# Reshaping an antibody against dynein light chain roadblock

The surface covered by this antibody Fv ran from the N-terminal helix of a Rhabditida dynein light chain roadblock protein across the neighbouring strands and loops. It mixed hydrophobic side chains with charged and polar ones.

Target sequence: MADVEETIKRIQAQKGVVGVIVMDSLGRAIRSTLDEEATNQHSTLLQQLCDKTRGVIRELDASNDLTFVRIRTKKNEIMIVPDRDYLLAVFENLAS

Starting Fv: VH: EVTLKESGPALVKPTQTLTLTCTFSGFSLSSLLIHLGWIRQPPGKALEWLANIHSNDKKDYNPSLKNRLTISKDTSKNQVVLTMTNMDPVDTATYYCARFFLGAADVWGQGTMVTVSS VL: DIQMTQSPSSLSASVGDRVTITCLASEDIMGMLAWYQQKPGKAPKLLIYAAHLFESGVPSRFSGSGSGTDYTLTISSLQPEDFATYYCQQSATLPYTFGGGTKVEIK

In silico complex, binder last:
């Protein structure tokens, strides 16, 4: 079982980080620094995005695999990192 | 608190097999985004990544050294072992055990100098 | 493999100077870059990971920036203890690869 608490604290303490979610392979939030409503909404959608992205990469090149996703929006930046059966999502301010 | 310590021979002859052991403490290998690996540095030269091992026994090797490297772990002893076959004088380097967090080596052992010569 | 080209290979500067070290990746590494400081006879020490996230205890005078293939480490006001060799490392793709290093000498 992964020790997620130390990882979340370490990342959340960084300047510019506004939120961290750790989720399982089904999109269930294991830990989050966001409120419950935002957590549930983001965890499901980001897991689905990551799963779909991995599928696209493998269809384009079966010998390849997804290592991370970085998304920039008008309001923020999101980094998604898969690790074993977990996904880590980090939410950052754009001014970094 | 978190420590990594390399052990193994200081001198190896060409063609011999090098076995290095890393003993770690102060963290769980199963921690999120944590894995262990090996990095070497020839005297006065840049760093070269060698291998990784994860808690689920996933292993990654530098393809430039493929078939020469084997990495394994014994979590009951807090040890990770690197084996490198067919040593050559160009493999003379300091070998570091390192803990990786989010792809960056955040904890390093002190390193062990391995000299390969006749 | 992603090649990391680091420049300059060496530089001399005075205490208080602003120092900039660059690292160019042969492919887009999407911010998956770390910077290390290494003093003679010692193991490297992590300064910055994921291009801009800081390891605990790193002085605020160190900053990282960049995206895509171009990354920089900046020391805003060089101190005597910053005399060292600095390395960048990408983790976007295996094998992890390091730059050739930048030796910073204090004049």
């Amino acid at each position: 079982m992964a020790d997620v608490e130390e990882t979340i604290k370490r990342i959340q303490a960084q300047k510019g980080v506004v939120g961290v979610i750790v989720m399982d392979s089904l999109g269930r939030a294991i830990r989050s620094t966001l409120d419950e409503e935002a957590t549930n909404q983001h965890s499901t959608l980001l897991q689905q995005l990551c799963d779909k992205t991995r599928g696209v990469i493998r269809e384009l090149d079966a010998s390849n695999d997804l290592t991370f996703v970085r998304i920039r929006t008008k309001k923020n930046e999101i980094m998604i990192v898969p690790d074993r059966d977990y996904l880590l999502a980090v939410f950052e301010n754009l001014a970094s | 608190e978190v420590t990594l310590k390399e052990s193994g021979p200081a001198l190896v002859k060409p063609t011999q097999t090098l076995t290095l052991t890393c003993t770690f403490s102060g963290f769980s290998l199963s921690s999120l985004l944590i894995h262990l690996g090996w990095i070497r540095q020839p005297p006065g030269k840049a760093l070269e990544w060698l291998a990784n091992i994860h808690s689920n026994d996933k292993k990654d090797y530098n393809p430039s050294l493929k078939n020469r490297l084997t990495i394994s772990k014994d979590t009951s002893k807090n040890q990770v072992v690197l084996t490198m076959t067919n040593m050559d004088p160009v493999d003379t380097a300091t070998y570091y055990c390192a803990r990786f967090f989010l792809g960056a080596a955040d904890v390093w052992g002190q390193g062990t100098m391995v000299t390969v010569s006749s | 493999d992603i090649q990391m080209t680091q420049s300059p290979s060496s530089l001399s500067a005075s205490v208080g100077d602003r120092v900039t070290i660059t690292c160019l990746a042969s492919e887009d590494i999407m911010g998956m870059l770390a910077w290390y400081q290494q003093k003679p006879g010692k193991a490297p020490k992590l300064l910055i990971y994921a291009a801009h996230l800081f390891e605990s205890g790193v002085p605020s005078r160190f900053s990282g920036s960049g995206s895509g293939t171009d990354y920089t480490l900046t020391i805003s006001s060089l101190q005597p203890e910053d005399f060292a060799t600095y390395y960048c490392q990408q983790s976007a793709t295996l094998p992890y690869t390091f730059g050739g290093g930048t030796k910073v000498e204090i004049k």

Every structure and binding outcome here was predicted by computer, not measured. Each candidate was made from the parent, the best design so far, and compared with it. Binder residues carry H: for the heavy chain or L: for the light, and target residues have no prefix. Numbering is sequential along each chain and follows no antibody scheme.

## Candidate 1

With L:p.Leu53His, the predicted association with the target deteriorated sharply. L:Leu53 in CDR-L2 had rested against target Gln14, whereas the candidate could not be placed reliably. Histidine may have been too polar for this spot. The starting design remained the parent.

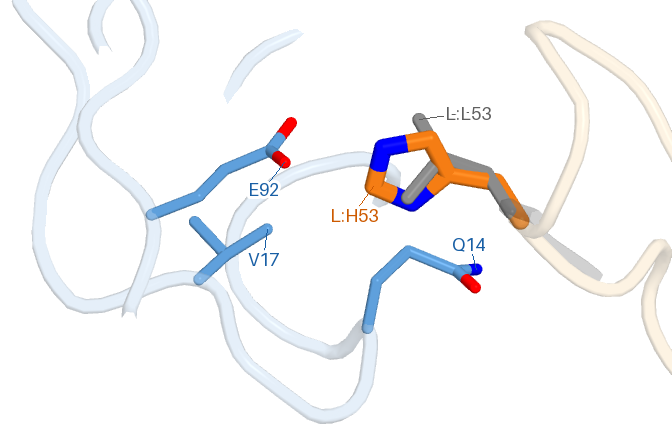
L:p.Leu53His overlaid on the parent's pose, with the old side chain gray, the new one orange, and target Gln14, Val17 and Glu92 blue. Throughout, dashed lines are the polar contacts of just the one model drawn; a bond that most other predictions lack is treated as absent in the text.

## Candidate 2

In this model, H:p.Asp106Trp left the antibody far worse at binding. H:Asp106 in CDR-H3 had formed a salt bridge with Arg10 on the target helix, and no dependable binding geometry emerged after the swap. A bulky, neutral indole presumably could not replace that charge pairing. The swap was dropped.

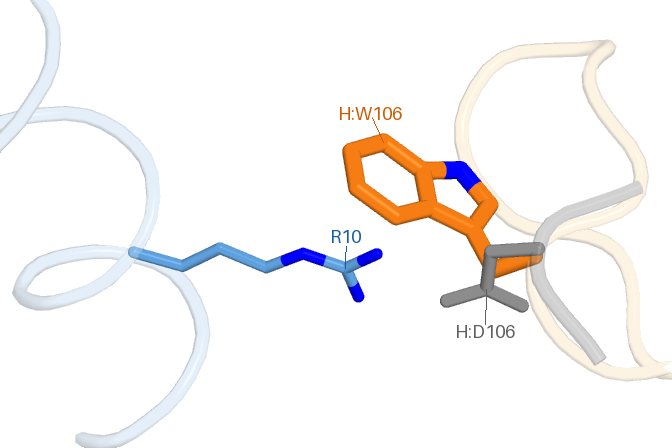
H:p.Asp106Trp overlaid on the parent's pose beside target Arg10.

## Candidate 3

This candidate carried H:p.Phe101His. Predicted outcome: a large loss of affinity. H:Phe101 in CDR-H3 had lain against Thr7, Arg10 and Ile11, but with histidine the complex became uncertain. A ring alone was apparently insufficient when it was smaller and more polar. Phenylalanine stayed.

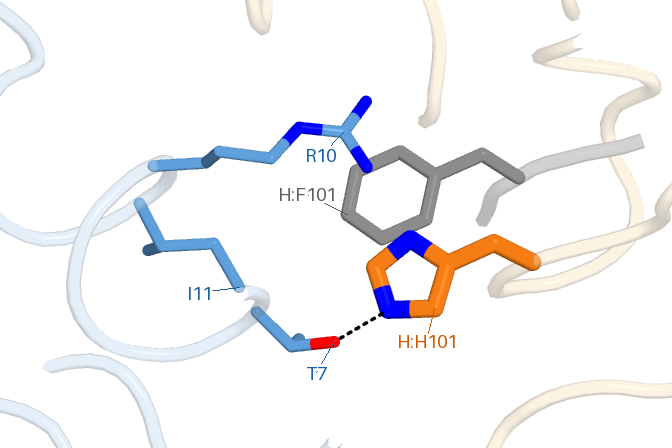
H:p.Phe101His with target Thr7, Arg10 and Ile11.

## Candidate 4

With L:p.Met30Asp, L:p.Glu55Gln and L:p.Ala92Leu, the modelled association weakened greatly. In the parent, L:Met30 in CDR-L1 touched Phe68 and made a backbone hydrogen bond to Arg70. L:Glu55 in CDR-L2 formed a salt bridge with Arg10, and L:Ala92 in CDR-L3 grazed Thr67 and Phe68.

The candidate had no trustworthy placement and was discarded. Charge beside an aromatic ring, a lost salt bridge or crowding could each have contributed.

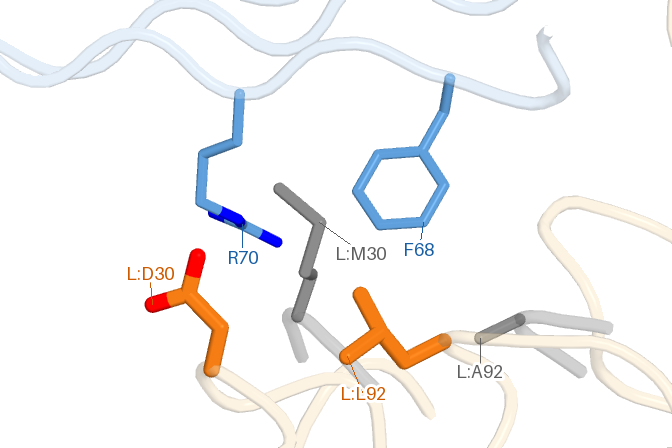
L:p.Met30Asp and L:p.Ala92Leu with target Phe68 and Arg70.

## Candidate 5

In this model, H:p.Ser30Ala left binding about the same. Both residues at this CDR-H1 position made a backbone hydrogen bond to Arg84, which suggested that the serine hydroxyl was dispensable. The parent was retained.

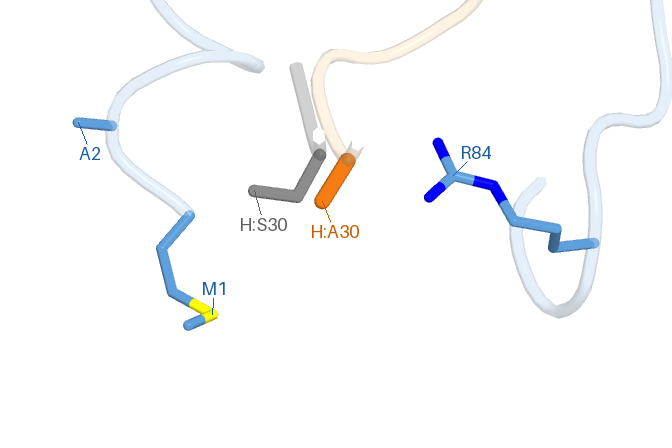
H:p.Ser30Ala with target Met1, Ala2 and Arg84.

## Candidate 6

This candidate combined H:p.Leu32Arg, H:p.Arg99Trp and L:p.Phe54Thr. Predicted outcome: a steep loss of affinity. H:Leu32 in CDR-H1 had nestled among Val4, Thr7, Val22, Asp83 and Tyr86, with backbone hydrogen bonds to Asp3 and Thr7. H:Arg99 in CDR-H3 had sat near the like charge of Arg10, and L:Phe54 in CDR-L2 had made a backbone hydrogen bond to Gln14.

No convincing complex emerged, and the parent stood. Burying arginine in a largely hydrophobic pocket may have outweighed any relief of charge repulsion, but the swaps were not tested separately.

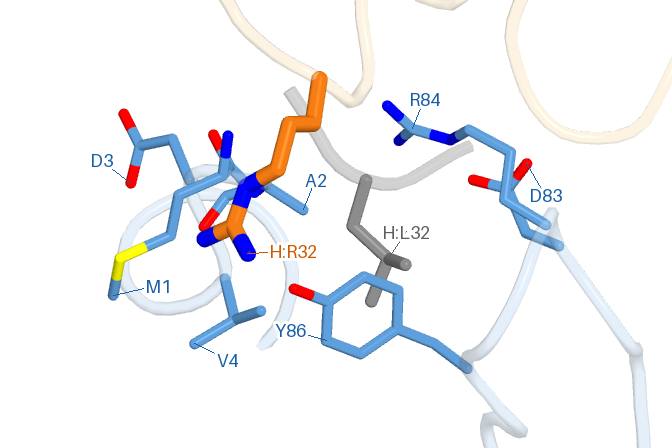
H:p.Leu32Arg overlaid on the parent's pose near target Asp3, Val4, Asp83, Arg84 and Tyr86.

## Candidate 7

With H:p.Phe101Gln, the computed association deteriorated severely. Packing against Thr7, Arg10 and Ile11 gave way to an unresolved interface. Together with the histidine result, this suggested that the helix face preferred a large nonpolar partner. The swap was set aside.

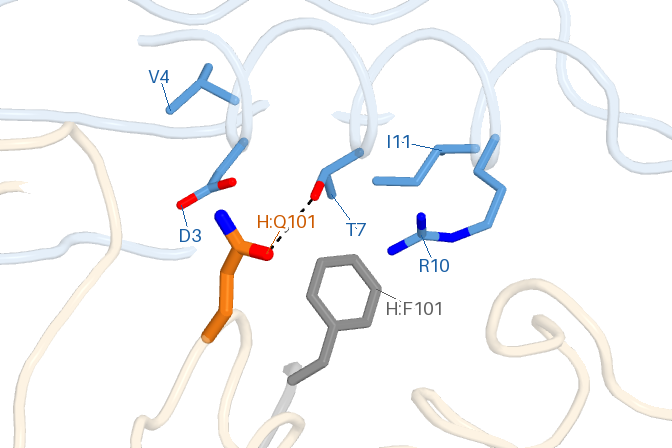
H:p.Phe101Gln with target Asp3, Val4, Thr7, Arg10 and Ile11.

## Candidate 8

In this model, H:p.Leu32Tyr left the antibody worse at binding. Leucine had occupied the pocket around Val4, Val22 and Tyr86, while the tyrosine candidate could not be positioned with confidence. One possible cost was the hydroxyl, since burying a polar group without a partner is unfavorable. The parent was unchanged.

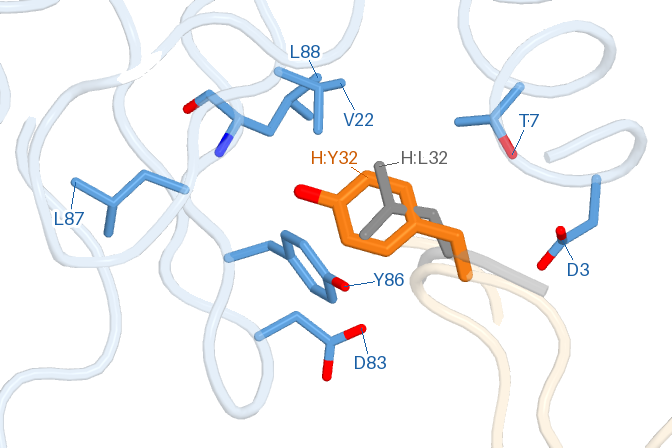
H:p.Leu32Tyr among target Thr7, Val22, Asp83, Tyr86 and Leu88.

## Candidate 9

This candidate carried H:p.Gly103Met. Predicted outcome: a gain of affinity. The CDR-H3 glycine had made no steady contact, and methionine only brushed Val81. Meanwhile, H:Leu32 lost its Val4 packing, its backbone hydrogen bond to Thr7 and its backbone-to-backbone pairing with Asp3, though a hydrogen bond to Asp3 remained. These contacts did not explain the gain. The candidate became the parent.

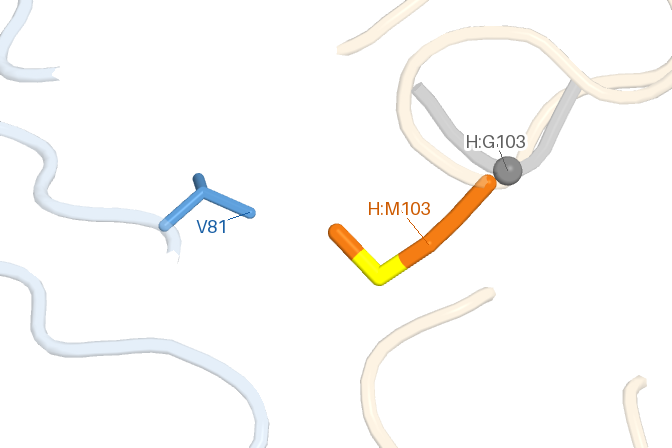
H:p.Gly103Met with target Val81.

## Candidate 10

With H:p.Leu32Ile, H:p.Asn56Ser and L:p.Leu53Trp, the predicted association improved. H:Ile32 regained Val4 and gave up Asp83. In CDR-H2, H:Ser56 kept asparagine's packing against Arg84 and added a backbone hydrogen bond to it. Nearby, H:His54 gained a hydrogen bond to Asp83, while H:Ser30 and H:Ser55 lost theirs to Arg84.

Where leucine had met only Gln14, L:Trp53 also reached Ile11, Val17, Met79, Val90 and Glu92, hydrogen-bonding to the last. Indole offers a broad nonpolar face and an NH donor, which plausibly suited a hydrophobic patch containing an acid. No swap could be credited alone, and all three passed into the new parent.

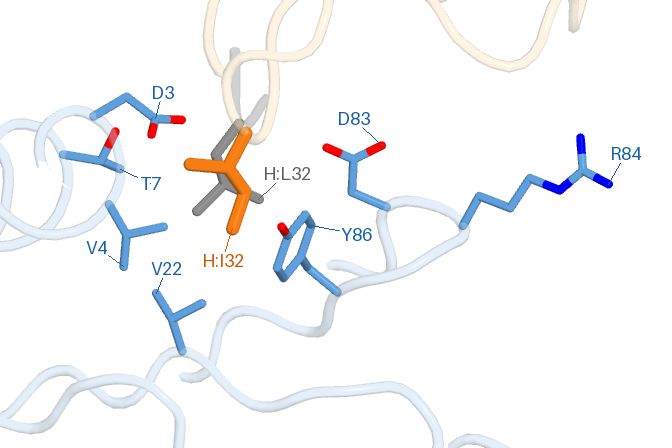
H:p.Leu32Ile among target Asp3, Val4, Thr7, Val22, Asp83 and Tyr86.

## Candidate 11

In this model, H:p.Lys58Thr, L:p.His52Tyr and L:p.Trp53Ser left the antibody much worse at binding. H:Lys58 in CDR-H2 had only skimmed Asp65, whereas L:His52 and L:Trp53 had both hydrogen-bonded to Glu92. The candidate lacked a reliable arrangement on the target. Losing tryptophan's broad packing was a likely cause, although the other swaps could have contributed. None was kept.

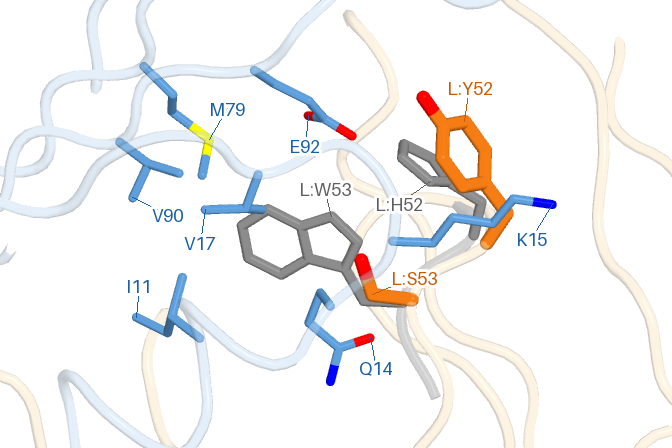
L:p.Trp53Ser and L:p.His52Tyr overlaid on the parent's pose near target Ile11, Gln14, Val17, Met79, Val90 and Glu92.

## Candidate 12

This candidate carried H:p.Ile32Phe. Predicted outcome: a gain of affinity. Phenylalanine preserved isoleucine's contacts and added Asp83 and Leu88. Target Arg84 gained backbone hydrogen bonds with H:Ser30 and H:Ser31 and packed against H:His54 instead of H:Ser56, while L:Ala92 lost its packing with Phe68.

The ring seemed to fill the pocket more fully without bringing tyrosine's hydroxyl, though tyrosine had been tried in an earlier parent. The swap was carried forward.

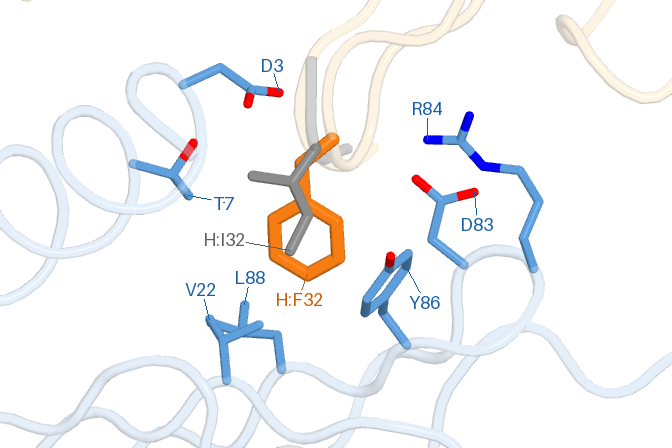
H:p.Ile32Phe among target Thr7, Val22, Asp83, Tyr86 and Leu88.

## Candidate 13

With H:p.Leu33Gln, H:p.His54Trp and H:p.Ser56Gln, the modelled association seemed to hold. In CDR-H1, H:Gln33 retained leucine's contacts with Val81, Leu88 and Asp83 and added a hydrogen bond to the Val81 backbone. H:Trp54 lost histidine's hold on Asp83 and Arg84, while H:Gln56 leaned on Arg84 where serine had made no lasting contact. Gains and losses may have cancelled, and the parent stayed.

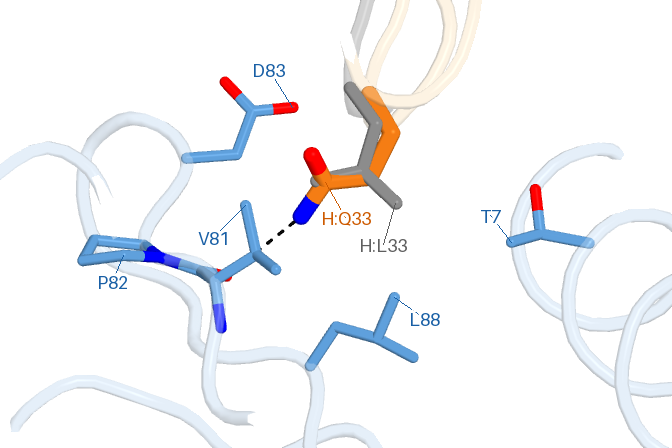
H:p.Leu33Gln with target Thr7, Val81, Pro82, Asp83 and Leu88.

## Candidate 14

In this model, H:p.Ser31His left the antibody no better or worse at binding. The CDR-H1 backbone hydrogen bond to Arg84 persisted, and histidine added packing against Asp3 that apparently counted for little. Serine was retained.

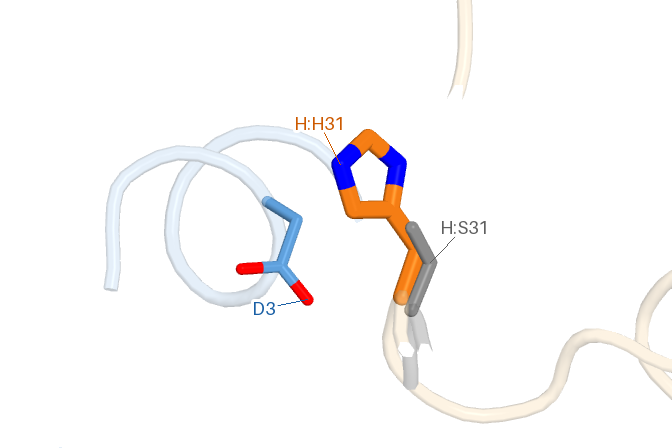
H:p.Ser31His with target Asp3.

## Candidate 15

This candidate carried H:p.Phe32Val. Predicted outcome: a loss of affinity. Of phenylalanine's partners, valine kept only Tyr86. H:Ser30, H:Ser31 and H:Ser55 lost their hydrogen bonds to Arg84, and new packing by H:Ser31 on Asp3, H:Leu33 on Asp83 and H:Ser56 on Arg84 did not appear to compensate. Valine was probably too small to fill the pocket, and phenylalanine stayed.

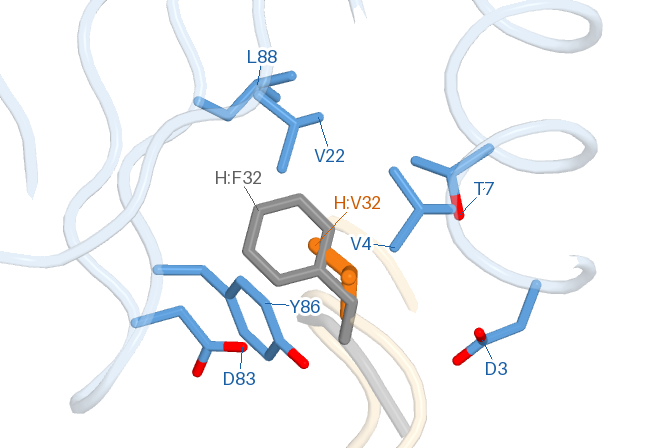
H:p.Phe32Val among target Val4, Thr7, Val22, Tyr86 and Leu88.

## The resulting design

Candidate 12 was the best overall and was predicted to bind far better than the start, with a confidently modelled interface. It differed by H:p.Leu32Phe, H:p.Asn56Ser, H:p.Gly103Met and L:p.Leu53Trp.

Final Fv: VH: EVTLKESGPALVKPTQTLTLTCTFSGFSLSSFLIHLGWIRQPPGKALEWLANIHSSDKKDYNPSLKNRLTISKDTSKNQVVLTMTNMDPVDTATYYCARFFLMAADVWGQGTMVTVSS VL: DIQMTQSPSSLSASVGDRVTITCLASEDIMGMLAWYQQKPGKAPKLLIYAAHWFESGVPSRFSGSGSGTDYTLTISSLQPEDFATYYCQQSATLPYTFGGGTKVEIK

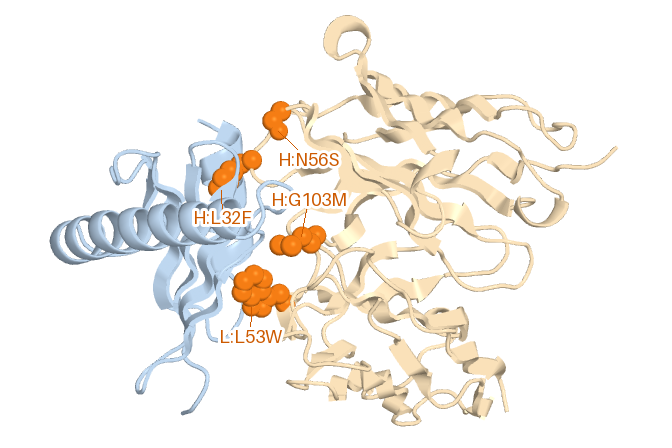
The whole final complex, with the target pale blue, the binder pale orange and side chains that differ from the start as orange spheres.

## What this target wanted from a binder

The predictions favored large hydrophobic side chains on the target's helix and strands. H:Phe32 suited the pocket around Val22, Tyr86 and Leu88, and H:Phe101 covered the helix at Thr7 and Arg10. L:Trp53 spanned the patch around Met79 and Glu92, although its contribution was never isolated. Methionine was preferred to glycine at H:103, for unclear reasons.

Among polar contacts, the favored design kept acidic H:Asp106 and L:Glu55 beside Arg10, with the clearer evidence for the aspartate. It also kept L:Met30 against Phe68 and L:His52 bonded to Glu92, neither tested alone. H:30 and H:31 held Arg84 through backbone hydrogen bonds and tolerated the swaps tried.

The predictions argued against valine or tyrosine at H:32, histidine or glutamine at H:101, histidine at L:53 and tryptophan at H:106. Arginine at H:32 and serine at L:53 also looked risky, though each was seen only alongside other swaps.